# Design review of a minibinder against a DUF2577 protein

The starting design was an 89-residue minibinder that set several strands and adjoining loops against an acidic, loop-rich face of its target, a DUF2577 domain-containing protein from Bacillaceae.

Target sequence: MSRLEGNGASRFIQLMQQHGHNKDIDIIVGTITAAPPDIKLRLPGDNFDLDKDDVIVADKVAQELAEGDAVIVLIANNEQQYYIIDKAVTY

Starting binder sequence: GYVVEAQPVGGGPTEILDAEVIPLSRTNIRVRLRYRNAQIGQTLMMMVRYRDPNAPGKRRRSRRVRHRIDSAREVNTVEFDITDLLPAQ

Predicted starting complex, target first:
């Protein structure tokens, strides 16, 4: 069993490395490729679309999504759950 | 059944030729994937899509499995195990 060494920040980093794998959530920007209800979502690097069986859309934005929109996507459960939480804007 | 979906991450010339699914248990399968135009250092991403046994009409995706290509033959073969699938009732 390893002893934690160093100052408080160093020990915090070591603990995150040991236990930080309990939640596997990533955040990414994707593109709507078909509007709800038969929604399709493209993630960067994929050559296929996620569809309505793959995604859950925040109720507030569900009626506002159109093809071409950038959206903020939470990815959970080892890339098996995809949540569209809002539209994305960059300046 | 199971539909295998596989692609080179980020795109590329690697071409998926076929996939064979070998049942191991109620919750585990083995996939044998054949591909050509391998690019050493490129990653293949693979998953399966299957009917949710508890919700007919809905499909699930398995976790994504990644394979880094480390050799280039005329045709490459790789095997993966996919675990934690929902069992059929």
């Amino acid at each position: 069993m390893s002893r934690l060494e160093g100052n408080g920040a160093s020990r915090f980093i070591q603990l995150m490395q040991q236990h930080g794998h309990n939640k596997d959530i990533d955040i990414i920007v994707g593109t709507i490729t078909a509007a709800p209800p038969d929604i399709k979502l493209r993630l960067p690097g994929d050559n296929f679309d996620l569809d309505k069986d793959d995604v859950i859309v925040a109720d507030k934005v569900a009626q506002e999504l159109a093809e071409g929109d950038a959206v903020i996507v939470l990815i959970a459960n080892n890339e098996q759950q995809y949540y569209i939480i809002d539209k994305a804007v960059t300046y | 059944g199971y539909v295998v979906e596989a692609q080179p991450v980020g795109g590329g010339p690697t071409e998926i030729l076929d996939a064979e699914v070998i049942p191991l248990s109620r919750t585990n399968i083995r996939v044998r994937l054949r591909y050509r135009n391998a690019q050493i250092g490129q990653t293949l991403m693979m998953m399966v899509r299957y009917r949710d046994p508890n919700a007919p009409g809905k499909r699930r995706r398995s976790r994504r499995v990644r394979h880094r290509i480390d050799s280039a033959r005329e045709v490459n073969t790789v095997e993966f195990d996919i675990t934690d699938l929902l069992p059929a009732q």

The binder's R49, R59 and R61 formed salt bridges in the target's D51/D54 patch, while its R64 and R66 paired with target D46 and E79, respectively. Amid these charges, binder Q7, M45, M47 and R61 gathered around the aromatic ring of target F48.

All structures and binding outcomes here were predicted by a model, not measured. Each trial mutated the baseline, meaning the best design up to that point, and every mutation refers to the binder.

## Trial 1: Q7T, K58N and R64W

Q7 had hydrogen-bonded to target N47 and touched F48, while K58 lay against target D53. R64 had engaged target D46, E79 and Y82. With all three replaced, predicted affinity fell sharply, and the model could not place the binder reliably. Tryptophan cannot reproduce arginine's salt bridge to D46, a plausible cost, though the mutations were not separated.

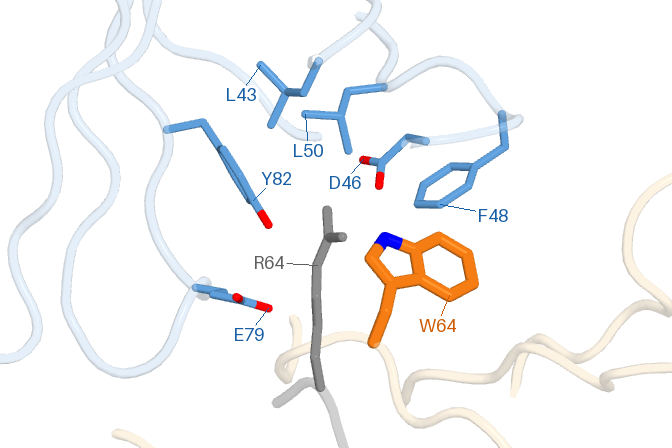
R64W near target D46, F48, E79 and Y82, with the old side chain in gray, the new one in orange and target residues in blue. Here and below, any dashes link polar atoms that lie close in one sampled model; only those that persist from model to model count as bonds in the text.

## Trial 2: R49Y, G57S and R66K

R49 had formed salt bridges with target D51 and D54, and R66 with target E79. G57 had only grazed target D53. The variant ranked far lower and had no dependable pose. Lysine preserves the charge at position 66, so the neutral tyrosine facing the aspartates is the more obvious suspect.

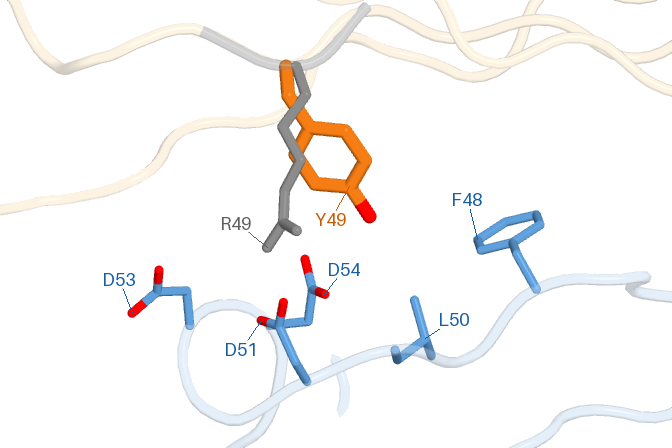
R49Y overlaid on the baseline pose, near target D51, D53 and D54.

## Trial 3: V9K, T14I and N28R

None of the replaced residues, V9 and T14 in a loop and N28 on strand 3, had made steady contact with the target. By the model, the variant was much less likely to bind. Its placement was uncertain, and the contacts do not explain the loss.

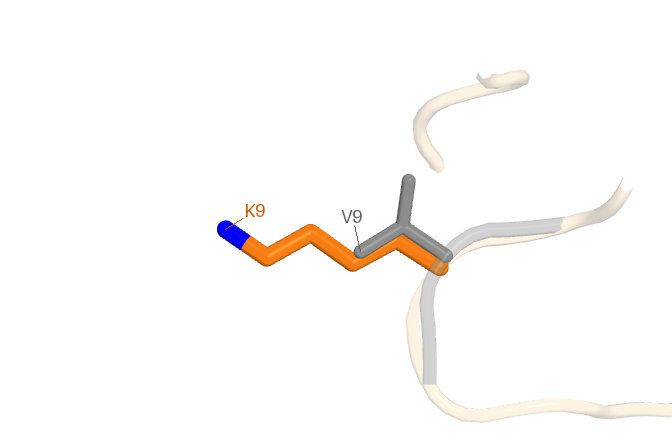
V9K overlaid on the baseline pose, with no target residue close enough to be drawn.

## Trial 4: M47L, R59E and R61E

M47 had rested on target F48. On strand 5, R59 had paired with target D51 and bonded through its backbone to D53, while R61 had paired with target D54 and lain across F48 and L50. The result was inferior by the score, with no reliable pose. Glutamates facing an aspartate cluster probably turned attraction into repulsion, although M47L may have contributed.

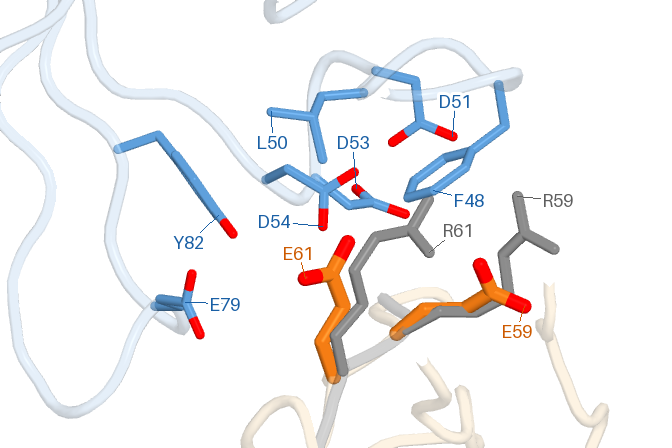
R61E and R59E overlaid on the baseline pose, near target F48, L50, D51, D53 and D54.

## Trial 5: R49K, K58T and S62P

R49 had bridged target D51 and D54, K58 had touched target D53, and S62 had brushed target Q80. This design was expected to be a much weaker binder, and its contacts could not be assigned. Lysine has fewer hydrogen-bond donors than arginine, threonine removes a charge, and proline constrains the backbone just after strand 5. Any of these could have mattered.

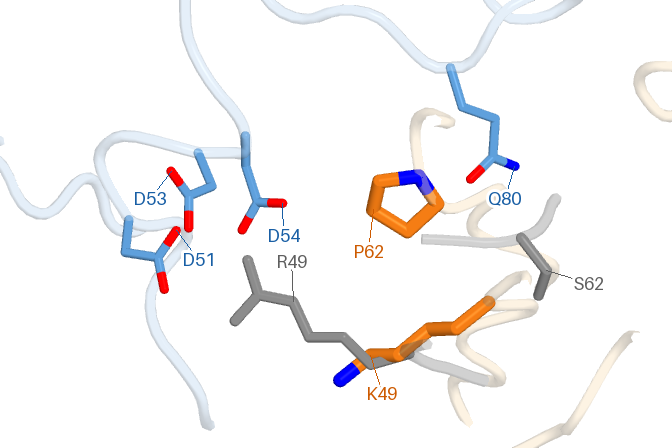
S62P and R49K with target D51, D53, D54 and Q80.

## Trial 6: E5Q, R63W and R64I

E5, on strand 1, had no lasting target contact. In the loop after strand 5, R63 had leaned on target N78 and Q80, and R64 had bonded to target D46 and Y82. Predicted affinity fell, and no convincing complex emerged. Hydrophobic side chains probably suited these largely polar partners poorly.

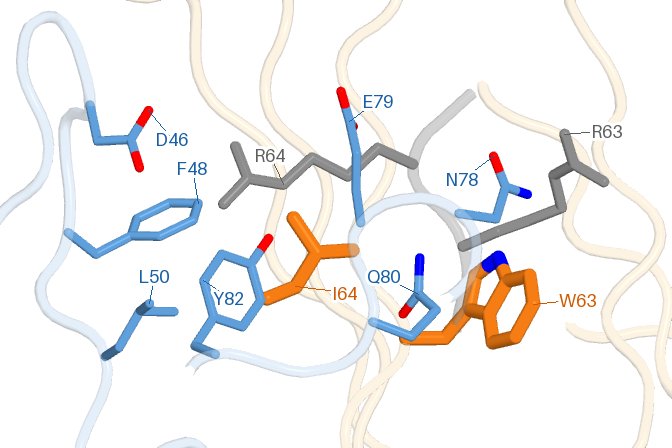
R64I and R63W with target D46, N78, E79, Q80 and Y82.

## Trial 7: G10N, R61S and T83D

R61 had packed against target F48 and L50 and formed a salt bridge with D54. Of the loop residues, G10 had skimmed target G45 and T83 had no steady partner. The variant ranked higher and became the baseline.

S61 hydrogen-bonded to target D54 through both backbone and side chain, while N10 and D83 made no lasting contact. Elsewhere, binder P8 gained a backbone hydrogen bond to target N47, binder M45 met target D46, and binder R49 bonded to the backbone of target D49. The salt bridges from R49 and R59 to target D51 disappeared, as did Q7's contact with target F48. A small polar residue may have let strand 5 settle more favorably, but R61S was never tested alone.

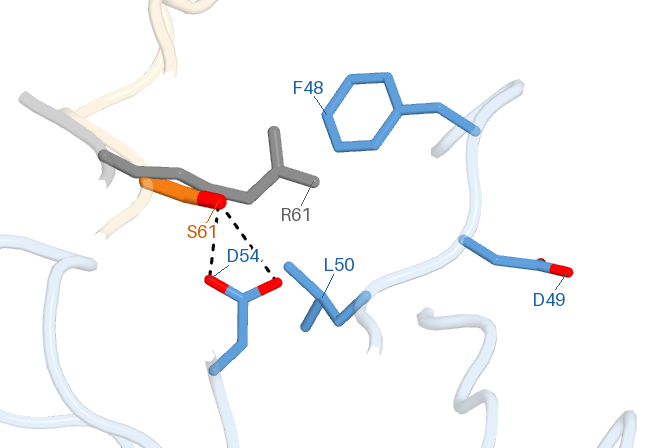
R61S with target F48, D49, L50 and D54.

## Trial 8: M45K, R64L and L86S

In the new baseline, M45 touched target D46, and L86 lay against target N77 and Q80. R64 formed salt bridges with target D46 and E79, packed against F48 and hydrogen-bonded to Y82. Replacing them made binding much less likely, by the model, and left the pose unresolved. Leucine can supply none of the arginine side chain's polar bonds, which may account for part of the drop.

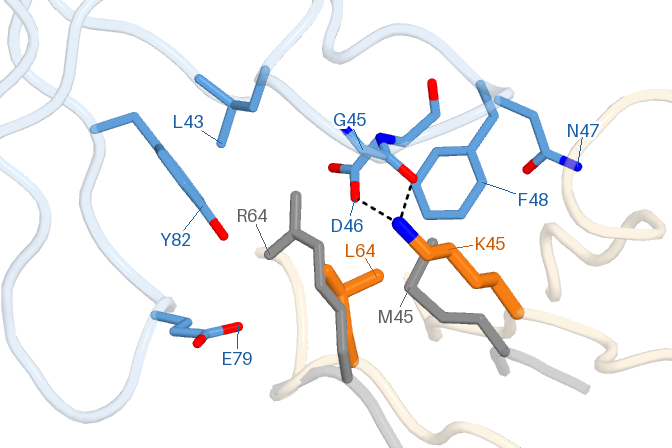
R64L and M45K with target D46, F48, E79 and Y82.

## Trial 9: R60Q

R60, on strand 5, had lain along target Q80 and hydrogen-bonded to its backbone. This single mutation was far inferior by the score.

Q60 held no steady target contact. Binder Y50 also lost its hydrogen bond to target Q80, binder S61 its backbone bond to target D54, and binder M45 its contact with target D46. New salt bridges from R59 to target D51 and D54, and a backbone bond from S61 to target Q80, did not compensate. Arginine's reach or charge seems to have supported the surrounding interface.

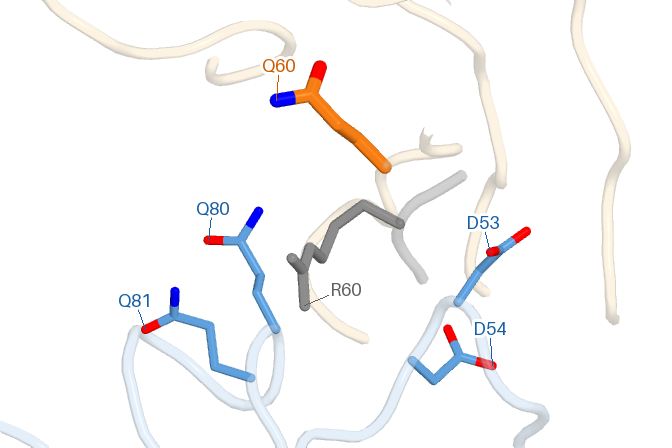
R60Q with target D53, D54, Q80 and Q81.

## Trial 10: Q7L, S62T and L86P

Q7 had hydrogen-bonded to the backbone of target N47. S62 had lightly touched target E79 and Q80, and L86 had rested on target N77 and Q80. Predicted affinity dropped steeply, leaving no trustworthy pose. Leucine's side chain cannot form hydrogen bonds, and proline may have distorted the C-terminal loop, but their shares of the loss are unknown.

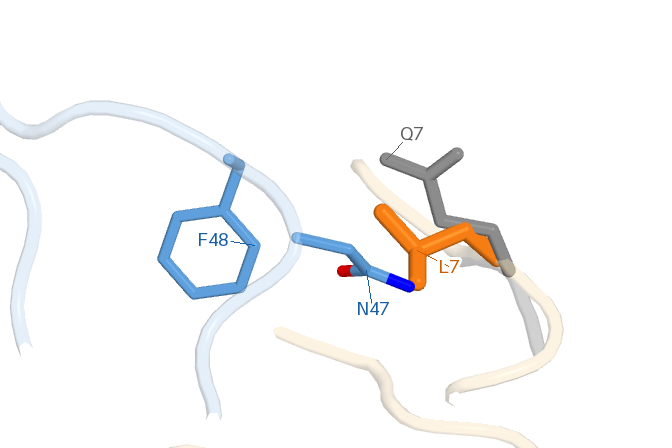
Q7L overlaid on the baseline pose, beside target N47 and F48.

## Trial 11: M45K, R49H and S62Y

On strand 4, M45 had contacted target D46, and R49 had reached target D54 and the backbone of D49. S62 had sat at the fringe of target E79 and Q80. The variant ranked far below the baseline and could not be placed with confidence. Histidine, shorter and mostly neutral, was probably a poor substitute for arginine, though M45K and changes at position 62 had also appeared in earlier losses.

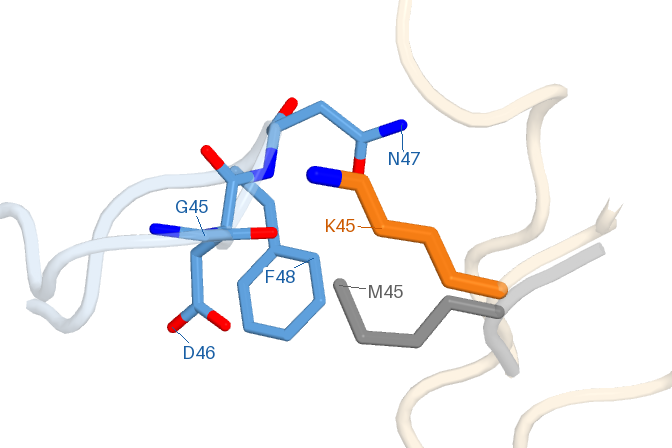
M45K overlaid on the baseline pose, near target G45, D46, N47 and F48.

## Trial 12: A55R

A55, in the loop before strand 5, had made no steady target contact. With arginine there, the design was expected to be a stronger binder, and it became the baseline.

R55 hydrogen-bonded to the backbone of target D53, while binder R64 stopped packing against target E79. The gain belongs to this mutation alone. The long side chain probably helped by reaching a partner that alanine could not, and by adding positive charge near an acidic patch.

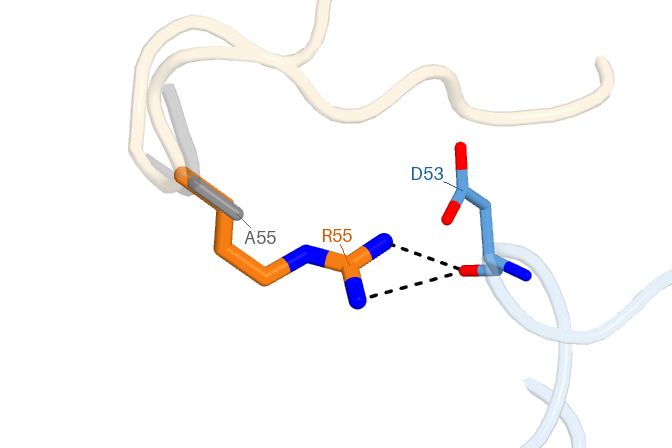
A55R beside target D53.

## Trial 13: P8A, R55N and R63L

The backbone of P8 had bonded to target N47, R55 had reached the backbone of target D53, and R63 had rested on target N78. The combination was far inferior by the score, and its pose was doubtful. Asparagine plausibly gave up the benefit of R55, with the other mutations perhaps adding to the loss.

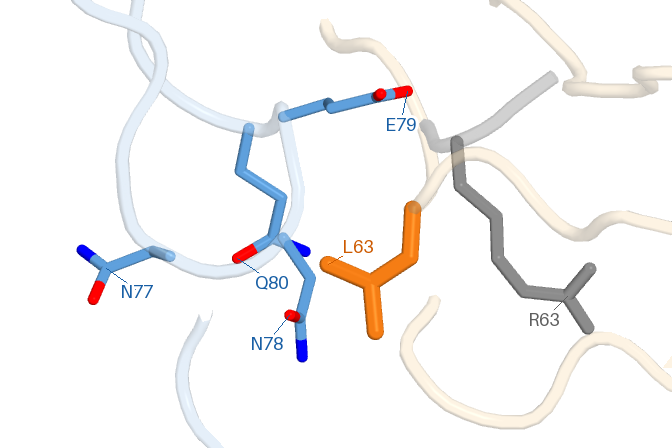
R63L with target N77, N78, E79 and Q80.

## Trial 14: R60M, R64Y and L85N

R60 had bonded to target Q80, which L85 only grazed, and R64 had engaged target D46, F48, E79 and Y82. The model rated the variant much less likely to bind and offered no reliable arrangement. Losing both arginines is a reasonable explanation, in keeping with the earlier substitutions at these positions.

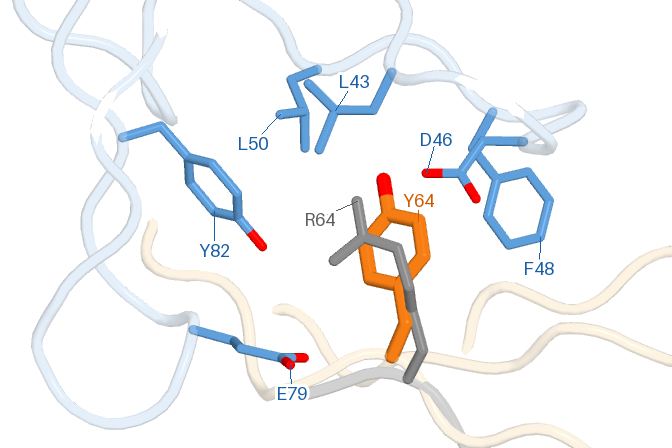
R64Y with target D46, F48, E79 and Y82.

## Trial 15: E5D, Q7M and L86P

E5 still had no steady partner, Q7 lay against target N47, and L86 touched target N77 and Q80. A large fall in predicted affinity followed their replacement, with no dependable contacts to inspect. L86P was shared with trial 10, which casts suspicion on the proline, but both variants also put a hydrophobic residue at position 7.

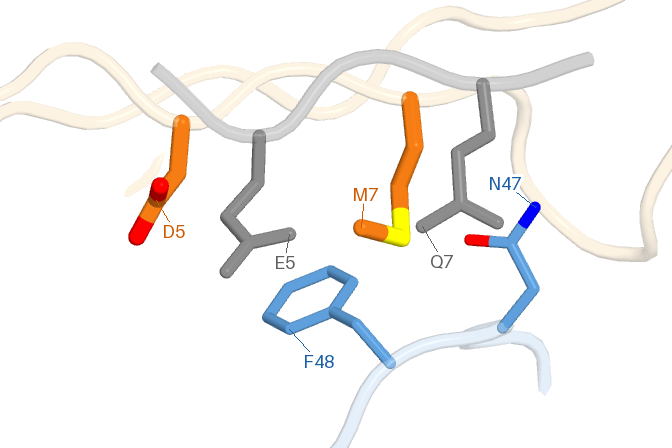
Q7M and E5D with target N47 and F48.

## Trial 16: Q7G, V9E and I22V

Q7 had packed against target N47, which V9 just brushed. I22, on strand 2, had no lasting target contact. The variant was superior by the score, and all three mutations were carried forward.

G7 hydrogen-bonded to target N47 through its backbone, and binder P8 lost its own such bond. E9 grazed target G45, and V22 made no steady contact. Binder E5 now rested on target F48, and binder R64 regained its packing and salt bridge with target E79. Removing the side chain at position 7 may have let strand 1 fit in a way that threonine, leucine and methionine did not, although no variant isolated that effect.

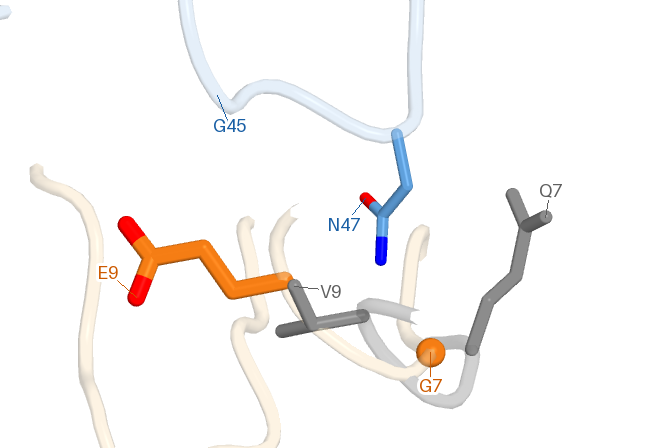
Q7G and V9E with target G45 and N47.

## Trial 17: R60Q

In the updated baseline, R60 still lay along target Q80 and bonded to its backbone. The glutamine variant again ranked far lower.

This time Q60 kept the bond to the target backbone, and binder N10 gained a backbone-to-backbone bond with target G45. As in trial 9, however, binder Y50 lost its bond to target Q80 and binder S61 its backbone bond to target D54. R64's salt bridge with target E79 also went. Keeping the local hydrogen bond was apparently not enough to replace arginine.

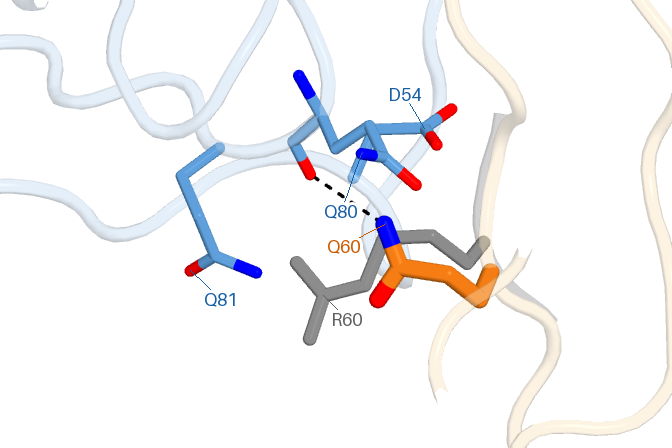
R60Q with target D54, Q80 and Q81.

## Trial 18: V75I

V75 sat in a loop without steady target contact. Predicted affinity was essentially unchanged, and the baseline was kept. I75 found no partner either, so the extra methyl group probably had little bearing on the interface.

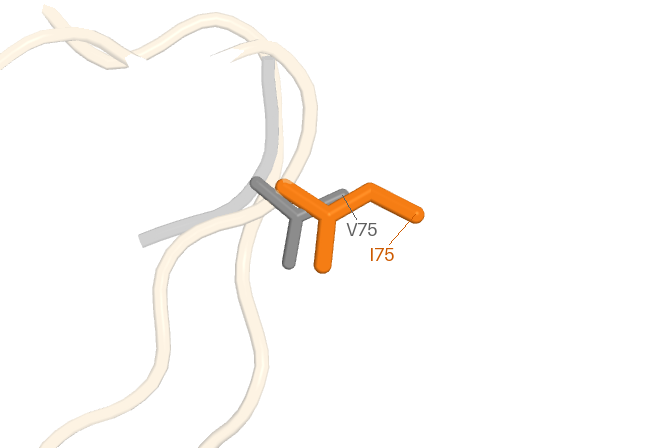
V75I, with no target residue close enough to be drawn.

## The final design and what the target favors

The best design came from trial 16 and carried Q7G, V9E, G10N, I22V, A55R, R61S and T83D. It ranked far higher than the starting design, and its interface was predicted with confidence.

Final binder sequence: GYVVEAGPENGGPTEILDAEVVPLSRTNIRVRLRYRNAQIGQTLMMMVRYRDPNRPGKRRSSRRVRHRIDSAREVNTVEFDIDDLLPAQ

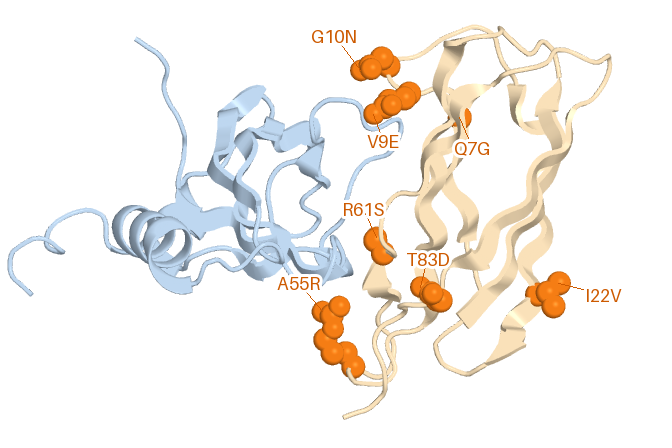
The final complex, with the target in pale blue, the binder in pale orange and side chains that differ from the start as orange spheres.

The predictions favor arginines placed to meet both the target's acidic side chains and its backbone. The firmest evidence, from single mutations, supports binder R60 against target Q80 and binder R55 against target D53. Binder R64, among target D46, F48, E79 and Y82, and binder R49, at the backbone of target D49, also look worth keeping. Every variant that replaced either ranked lower, though always with other mutations present.

Elsewhere the predictions are compatible with small residues that bond through their backbones: serine at binder position 61 for target D54, and glycine at 7 for target N47. Both arrived in combinations, so their individual value is uncertain. Longer side chains supplied the packing, with binder M47 and E5 on target F48, binder M45 on target D46, binder R63 on target N78, and binder L86 on target Q80. Binder Y50 and D84 added hydrogen bonds in the target's N78 to Q80 region.

The predictions argue most clearly against glutamine at binder position 60. More tentatively, they disfavor acidic residues at 59 and 61, hydrophobic replacements at 7, 63 and 64, lysine at 45, and proline at 62 or 86.